User: The target is the DUSAM domain-containing protein from Myxococcaceae.

Target sequence: MPDQRDWDAVSDLDRDLRNGTALEITEELRDLLRRTAVDVAIPAAEAERALQREADAATLTTEVARRIREGSRRLSRALTESTRRQEAGDMNGARQALRDAQAVEVVPLYVDIAQIQLESLDGD

Starting nanobody, numbered sequentially: QVQLVESGGGLVQAEGSLRLSCLVSGDISSLYLIGWYRQAPGKQREFVARIFGDGFIDYADSVRGRFTISKDNSKKTLYLQMGSLQPEDTAVYYCRLFSGRDYWGQGTQVTVSS

The predicted pose of the binder on its target:
Amino acid sequence: MPDQRDWDAVSDLDRDLRNGTALEITEELRDLLRRTAVDVAIPAAEAERALQREADAATLTTEVARRIREGSRRLSRALTESTRRQEAGDMNGARQALRDAQAVEVVPLYVDIAQIQLESLDGD
Amino acid sequence: QVQLVESGGGLVQAEGSLRLSCLVSGDISSLYLIGWYRQAPGKQREFVARIFGDGFIDYADSVRGRFTISKDNSKKTLYLQMGSLQPEDTAVYYCRLFSGRDYWGQGTQVTVSS
């Protein structure tokens, strides 16, 4: 399970980078990026290479934050559309909205939440 | 073991306000998707509001602008500030957490009199 503090930290760092704050490469930052890269399905070897240079670590930070942000918005849209279809009596369409989001999602947490919701629809 | 306990429901006059709380207890490290649902008598349970782990907030159209969802991660507590309440908001309000599996609270009754 991702750690909420880790995701908050990487998102704050991404905001700081966009505002012109330089990234300070510390062991704490390296550990954060190692964990959060795994959280968003960036291969560990790719993350380790990025940690060799400040510019690449900044790019990694931004990519991690992007996957978190875009994944939550994708999941939000899928949940909303699924609900709309369910209320219209289209249960197959409600399930398909979630499956379509799952098919393009790389972040395991968001795939898992969509799956939990799919199972909830089947249990009803 | 994860438990969700809602509180703060009650009887309120139309145009009134209430604040609901949901305390999350047990072995849980994050509140990555947590929200509120409600069920009025004779209706299906419907979505009200939710917060994603990155802070993105989603509202049902029927409550947008009147309700505000928030959370306090240090207290593991989810809130729903309900304003401009109408009789149509009368329902049992449930907290829901997605964290490895689907968790629901027992609900708290909100009754809005005209």

Model: All structures and binding effects here are computed rather than measured, so they may be mistaken.

User: What does G100R do in the nanobody's CDR3?

Model: This candidate ranks higher and becomes the reference. G100 only grazes target M1 and I116, whereas arginine reaches far enough to rest against M1. Binder R50 also gains a hydrogen bond to target S76. Both additions may contribute.

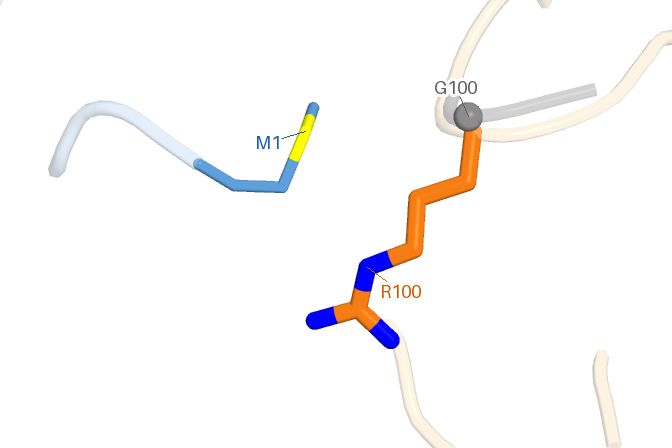
G100R beside target M1, with the old residue gray, the new one orange and the target blue. In every panel, a dashed line is a polar contact in that particular model; a bond that most other predictions lack is treated as absent in the text.

User: What about R50L in CDR2 together with F98W in CDR3?

Model: The modelled interaction gets much weaker. R50 hydrogen-bonds to target S76 and T80 and lies against L79; leucine cannot form those bonds and hardly reaches L79. W98 keeps phenylalanine's contacts with target I113 and I116, while binder S30 and Y32 lose backbone bonds to target Q4 and P2. Losing arginine's polar reach is a plausible cause, though the swaps are not separated.

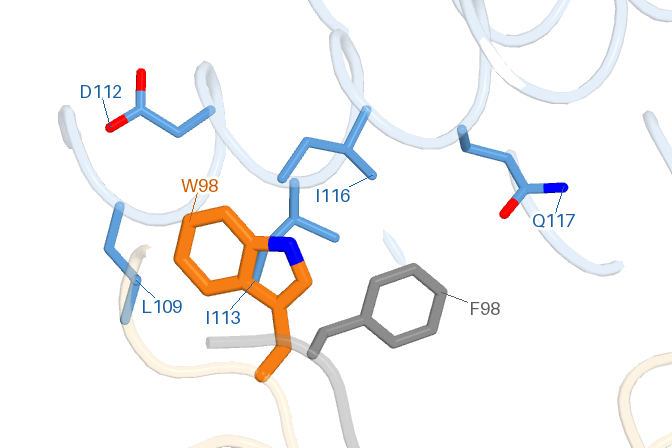
F98W with target L109, D112, I113, I116 and Q117.

User: And Y32I with L33A, both in CDR1?

Model: The pair is predicted to be very damaging. In the reference, Y32 sits against target M1, P2 and L109 and hydrogen-bonds to the backbone of P2 and D3, while L33 touches I113. Both replacements are smaller, and isoleucine has no hydroxyl. The candidate has no reliable binding pose, so its new contacts cannot be described.

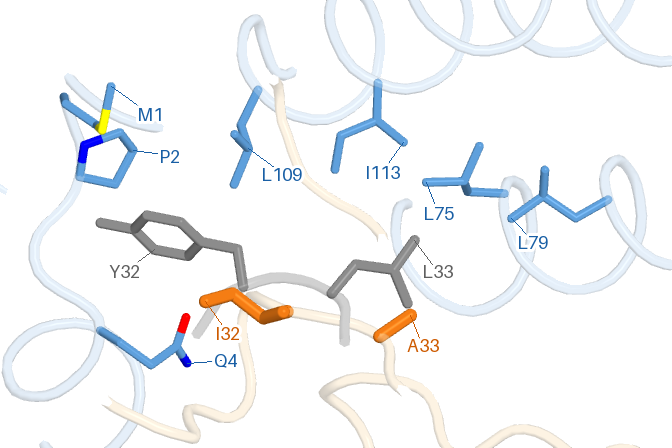
Y32I and L33A near target P2, L109 and I113.

User: How does Y32E fare alongside R50G?

Model: It ranks far lower, again without a trustworthy pose. Glutamate puts a charge where tyrosine meets largely nonpolar target residues, and glycine removes the side chain that bonds to target S76 and T80. Either change could be responsible.

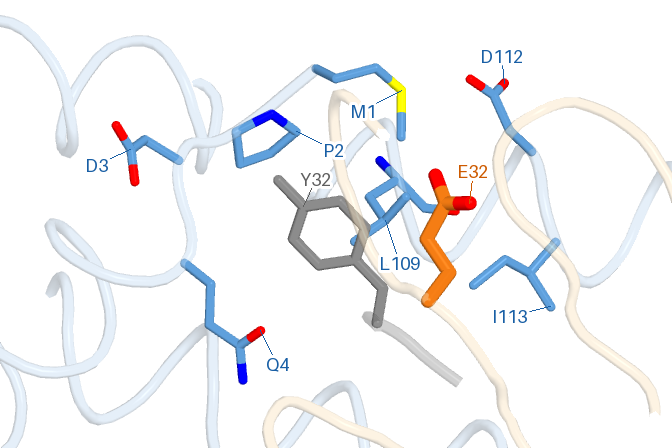
Y32E laid onto the reference pose, near target M1, P2, D3 and L109.

User: What happens with L33A alone?

Model: Even alone, it is predicted to be very harmful. Leucine's contact with target I113 disappears, and alanine makes no lasting contact of its own. Binder L31 gains contact with target Q4, but S30 loses its bond to Q4 and Y32 lets go of P2. This suggests that leucine both covers a hydrophobic spot and helps position CDR1.

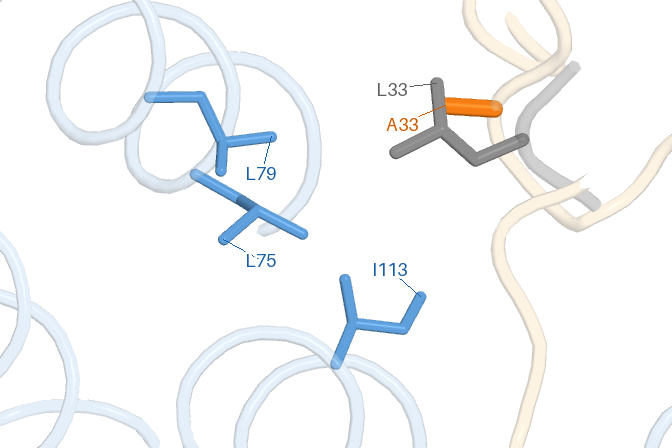
L33A with target L75, L79 and I113.

User: What about D58N in CDR2?

Model: The modelled interaction gets weaker. D58 hydrogen-bonds to target S76 and T80, while asparagine keeps only the S76 bond. Binder R50 also loses its bond to S76, and binder D54 its salt bridge to target R73. Since the shapes are so similar, the carboxylate's charge and accepting oxygens probably help organize this polar network.

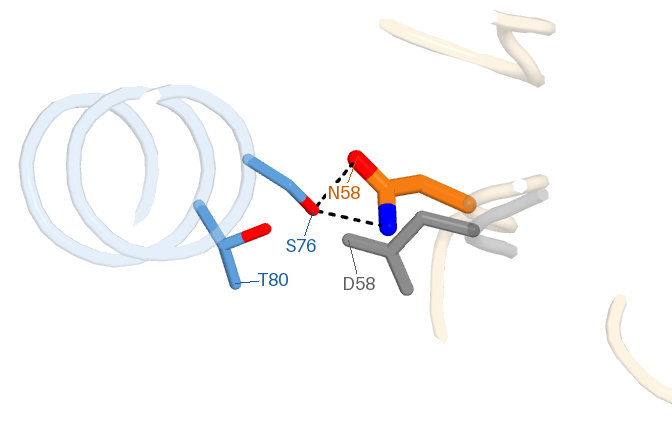
D58N with target S76 and T80.

User: Suppose L33M is paired with D102F in CDR3?

Model: That candidate ranks much lower. M33 contacts target L79 instead of I113, and F102 keeps aspartate's contact with target I116 while adding Q117. Binder F56 picks up target S72, but hydrogen bonds from binder Y32 to target D3 and binder D58 to target T80 vanish. The added packing may not make up for these losses, and neither swap can be singled out.

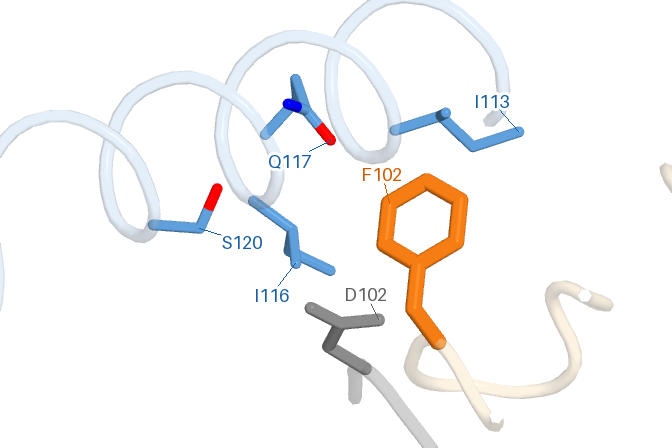
D102F with target I113, I116, Q117 and S120.

User: How about L31P in CDR1 with F52M in CDR2?

Model: Together they are predicted to be advantageous, and the reference now carries both along with G100R. L31 only brushes target Q4, whereas proline nestles against P2, D3, Q4, W7 and L109. M52 keeps phenylalanine's contacts with target S72, L75 and S76.

CDR1 rearranges its grip: S29 gains a backbone-to-backbone bond with target Q4, while S30 loses its Q4 bond and Y32 its hold on P2. Binder framework residue F47 also meets target T80 and T83. Proline's rigid ring may shape the loop to fit, but methionine could share the credit.

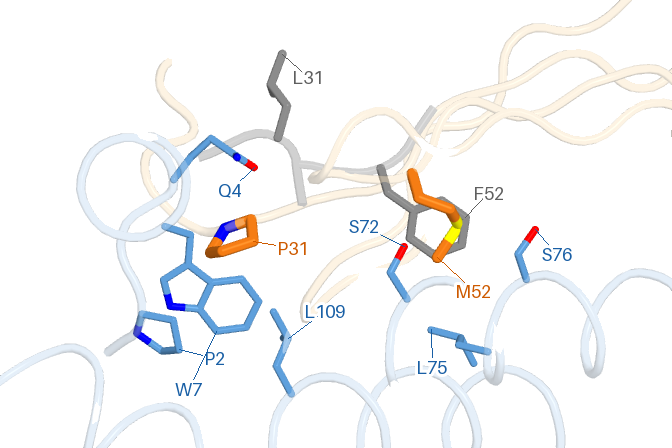
L31P and F52M with target P2, Q4, W7, S72, L75, S76 and L109.

User: What do S29T and L33I do in CDR1?

Model: They are predicted to be tolerated, with no clear gain, so the reference stays. T29 retains the bond to target Q4, which uses only backbone atoms, and I33 retains contact with target I113. Elsewhere, gains and losses appear to balance. Isoleucine seems to supply the hydrophobic bulk that alanine lacks.

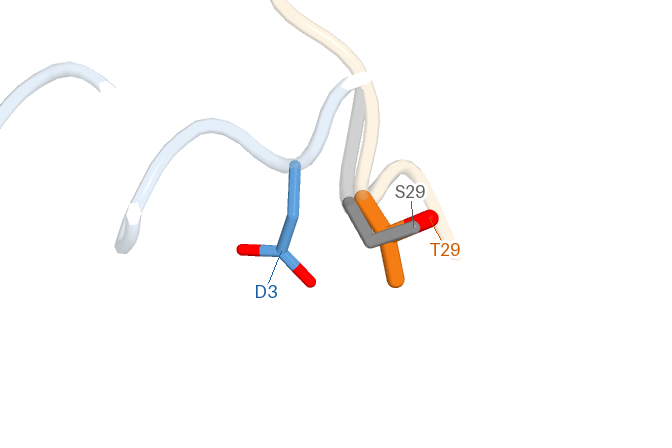
S29T beside target D3.

User: And G53S in CDR2?

Model: The ranking is essentially unchanged. Serine keeps glycine's backbone bond to target Q4 and adds a hydrogen bond to target Y110. Meanwhile, a salt bridge that binder R100 makes with target D112 in the current reference is lost. The extra hydrogen bond brings no net benefit.

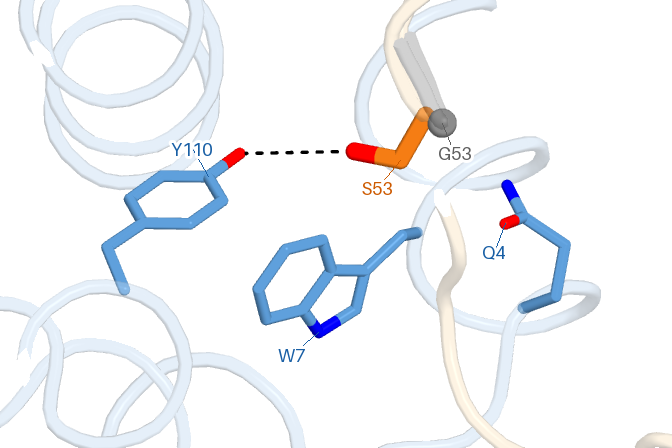
G53S with target Q4, W7 and Y110.

User: What about S99K in CDR3?

Model: It is predicted to be harmful. S99 lies at the fringe of target L109, I113 and I116; lysine only skims I113, and the bridge from binder R100 to target D112 disappears. A long, charged side chain may suit this hydrophobic patch poorly. The lost bridge is an unconvincing explanation by itself, since G53S loses it too.

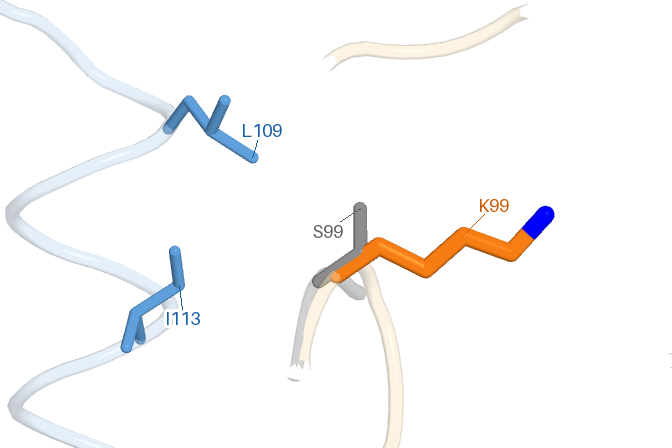
S99K with target L109 and I113.

User: How does S30T in CDR1 work with D58L?

Model: The candidate ranks lower. S30 has only slight contact with target P2 and Q4, while threonine settles against L109. L58 lies against target R77 and T80 but gives up aspartate's hydrogen bond to T80. Binder L33 gains target L75, and R100 loses its salt bridge. As with D58N, removing the carboxylate may be costly, although S30T clouds the comparison.

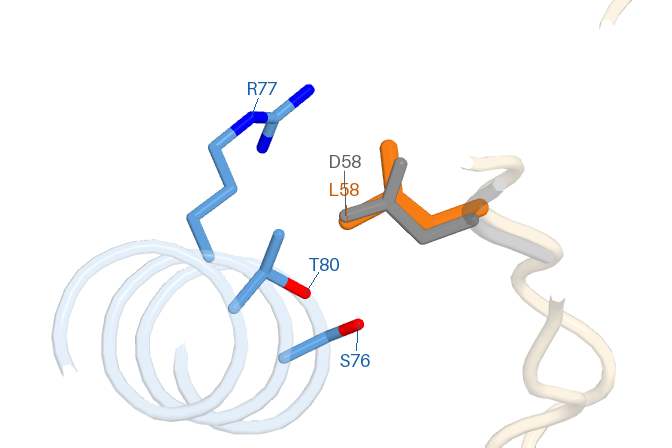
D58L with target S76, R77 and T80.

User: What about R96H and S99T, both in CDR3?

Model: The modelled interaction stays about as strong. Histidine loses arginine's hydrogen bond to target Q117 and makes no persistent contact, while T99 just brushes target I113. Binder L33 and F98 lose contacts with target I113 and Q117, respectively. The contacts do not explain why these losses cost so little.

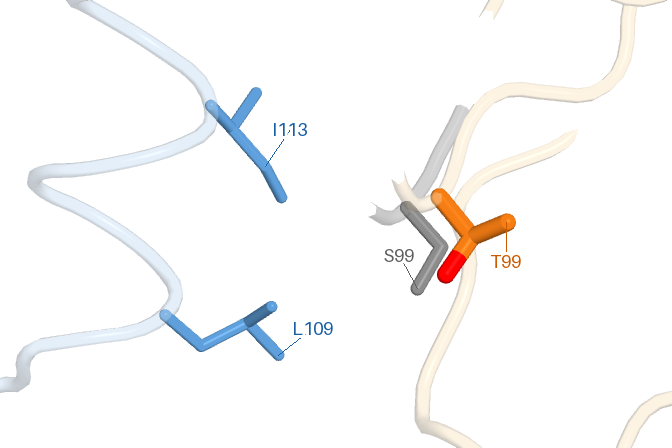
S99T with target L109 and I113.

User: And R101L in the same loop?

Model: It is predicted to be harmless, though no improvement. R101 scarcely reaches target I116, and leucine has no stable contact at all. The position probably lies too far out for its chemistry to matter much.

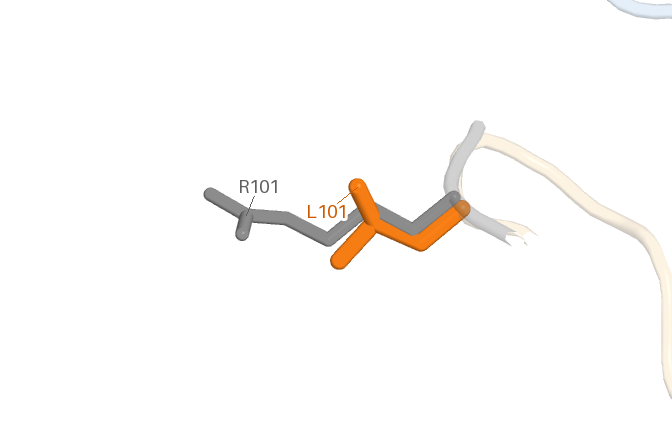
R101L, with no target residue close enough to be drawn.

User: What does G53H do?

Model: It ranks about level with the reference. Histidine rests against target W7 and Y110 and hydrogen-bonds to Y110, but the backbone bond to target Q4 is gone. There seems to be room here, yet neither serine nor histidine turns it into an advantage.

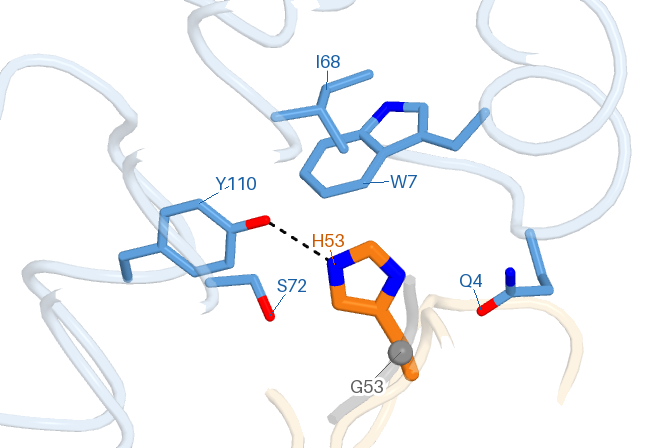
G53H with target Q4, W7, I68, S72 and Y110.

User: What if the binder takes R100S?

Model: The swap is predicted to be tolerated, with little change. Arginine's contact with target M1 and salt bridge to D112 give way to glancing contacts with L109 and I116. Those arginine interactions thus appear dispensable in this reference. The earlier gain may have come partly from replacing a flexible glycine. The reference keeps R100.

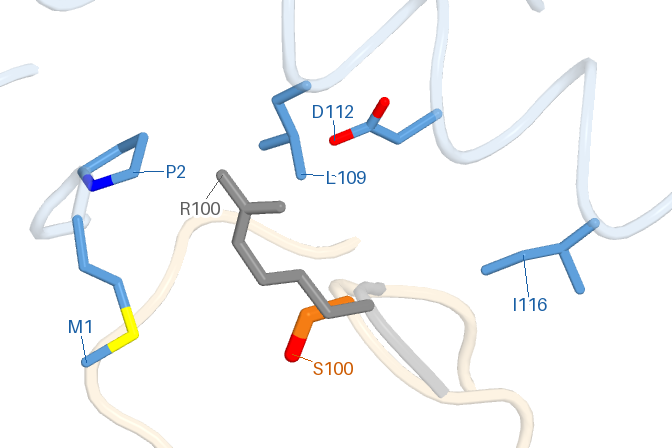
R100S with target M1, P2, L109, D112 and I116.

User: How about F56Y in CDR2 with F98M in CDR3?

Model: The modelled interaction gets stronger, and both swaps join the reference. Y56 lies against target R73 and S76, just as phenylalanine does. M98 keeps contact with target I113 and I116 but drops Q117. Tyrosine's hydroxyl may suit the polar surroundings, and flexible methionine may fit the isoleucines better. However, the contacts show no clear reason for the gain or which swap supplies it.

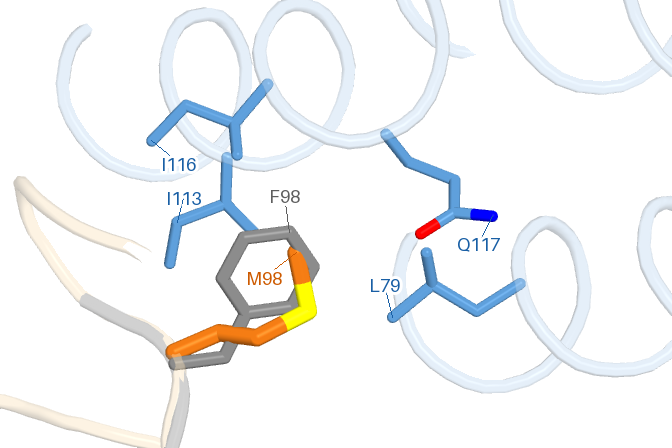
F98M with target L79, I113, I116 and Q117.

User: And L33G?

Model: It ranks far lower. Glycine loses leucine's contact with target I113. Binder Y32 now touches I113 and binder M98 reaches target L79, but S29 loses its bond to target Q4, and P31 comes away from P2 and D3. As with alanine, removing bulk here appears to unsettle CDR1.

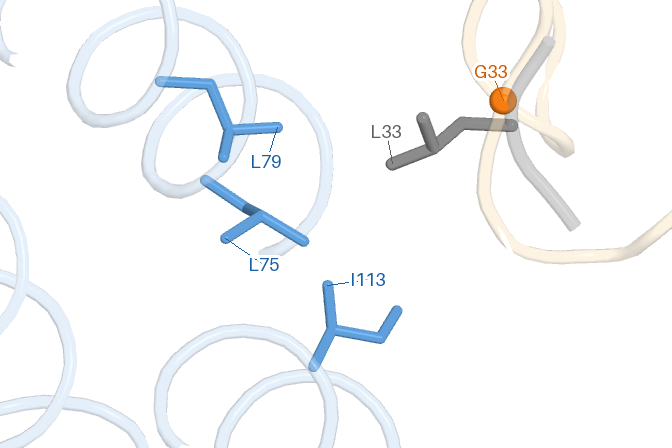
L33G with target L75, L79 and I113.

User: Which design is best overall, and what does this target want?

Model: The best carries L31P, F52M, F56Y, F98M and G100R. It ranks far higher than the starting nanobody and has a confidently predicted interface.

Its sequence is: QVQLVESGGGLVQAEGSLRLSCLVSGDISSPYLIGWYRQAPGKQREFVARIMGDGYIDYADSVRGRFTISKDNSKKTLYLQMGSLQPEDTAVYYCRLMSRRDYWGQGTQVTVSS

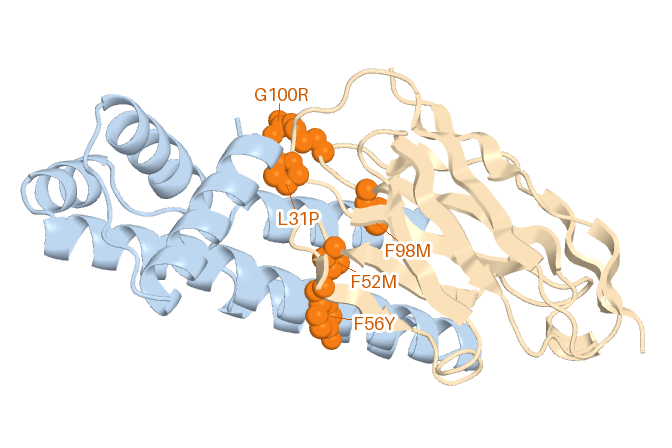
The final complex, with the target pale blue, the binder pale orange and side chains that differ from the start as orange spheres.

The predictions favor hydrophobic cover for target I113 and I116, supplied by binder L33 and M98. Position 33 gives the clearest lesson: leucine or isoleucine fits, while alanine and glycine are very damaging. At the target's N-terminal end, they favor compact P31 against P2 through Q4, W7 and L109, with backbone bonds to Q4 from binder positions 29 and 53.

Along the target helix from S72 to T80, the favored design mixes packing from M52 and aromatic Y56 with polar bonds from R50, D54 and D58. The predictions argue against neutralizing D58 or putting lysine at 99. Replacing Y32 or R50 also looks risky, although that evidence comes only from paired swaps. Binder positions 53, 100 and 101 allow more freedom, and extra contacts alone do not ensure stronger predicted binding.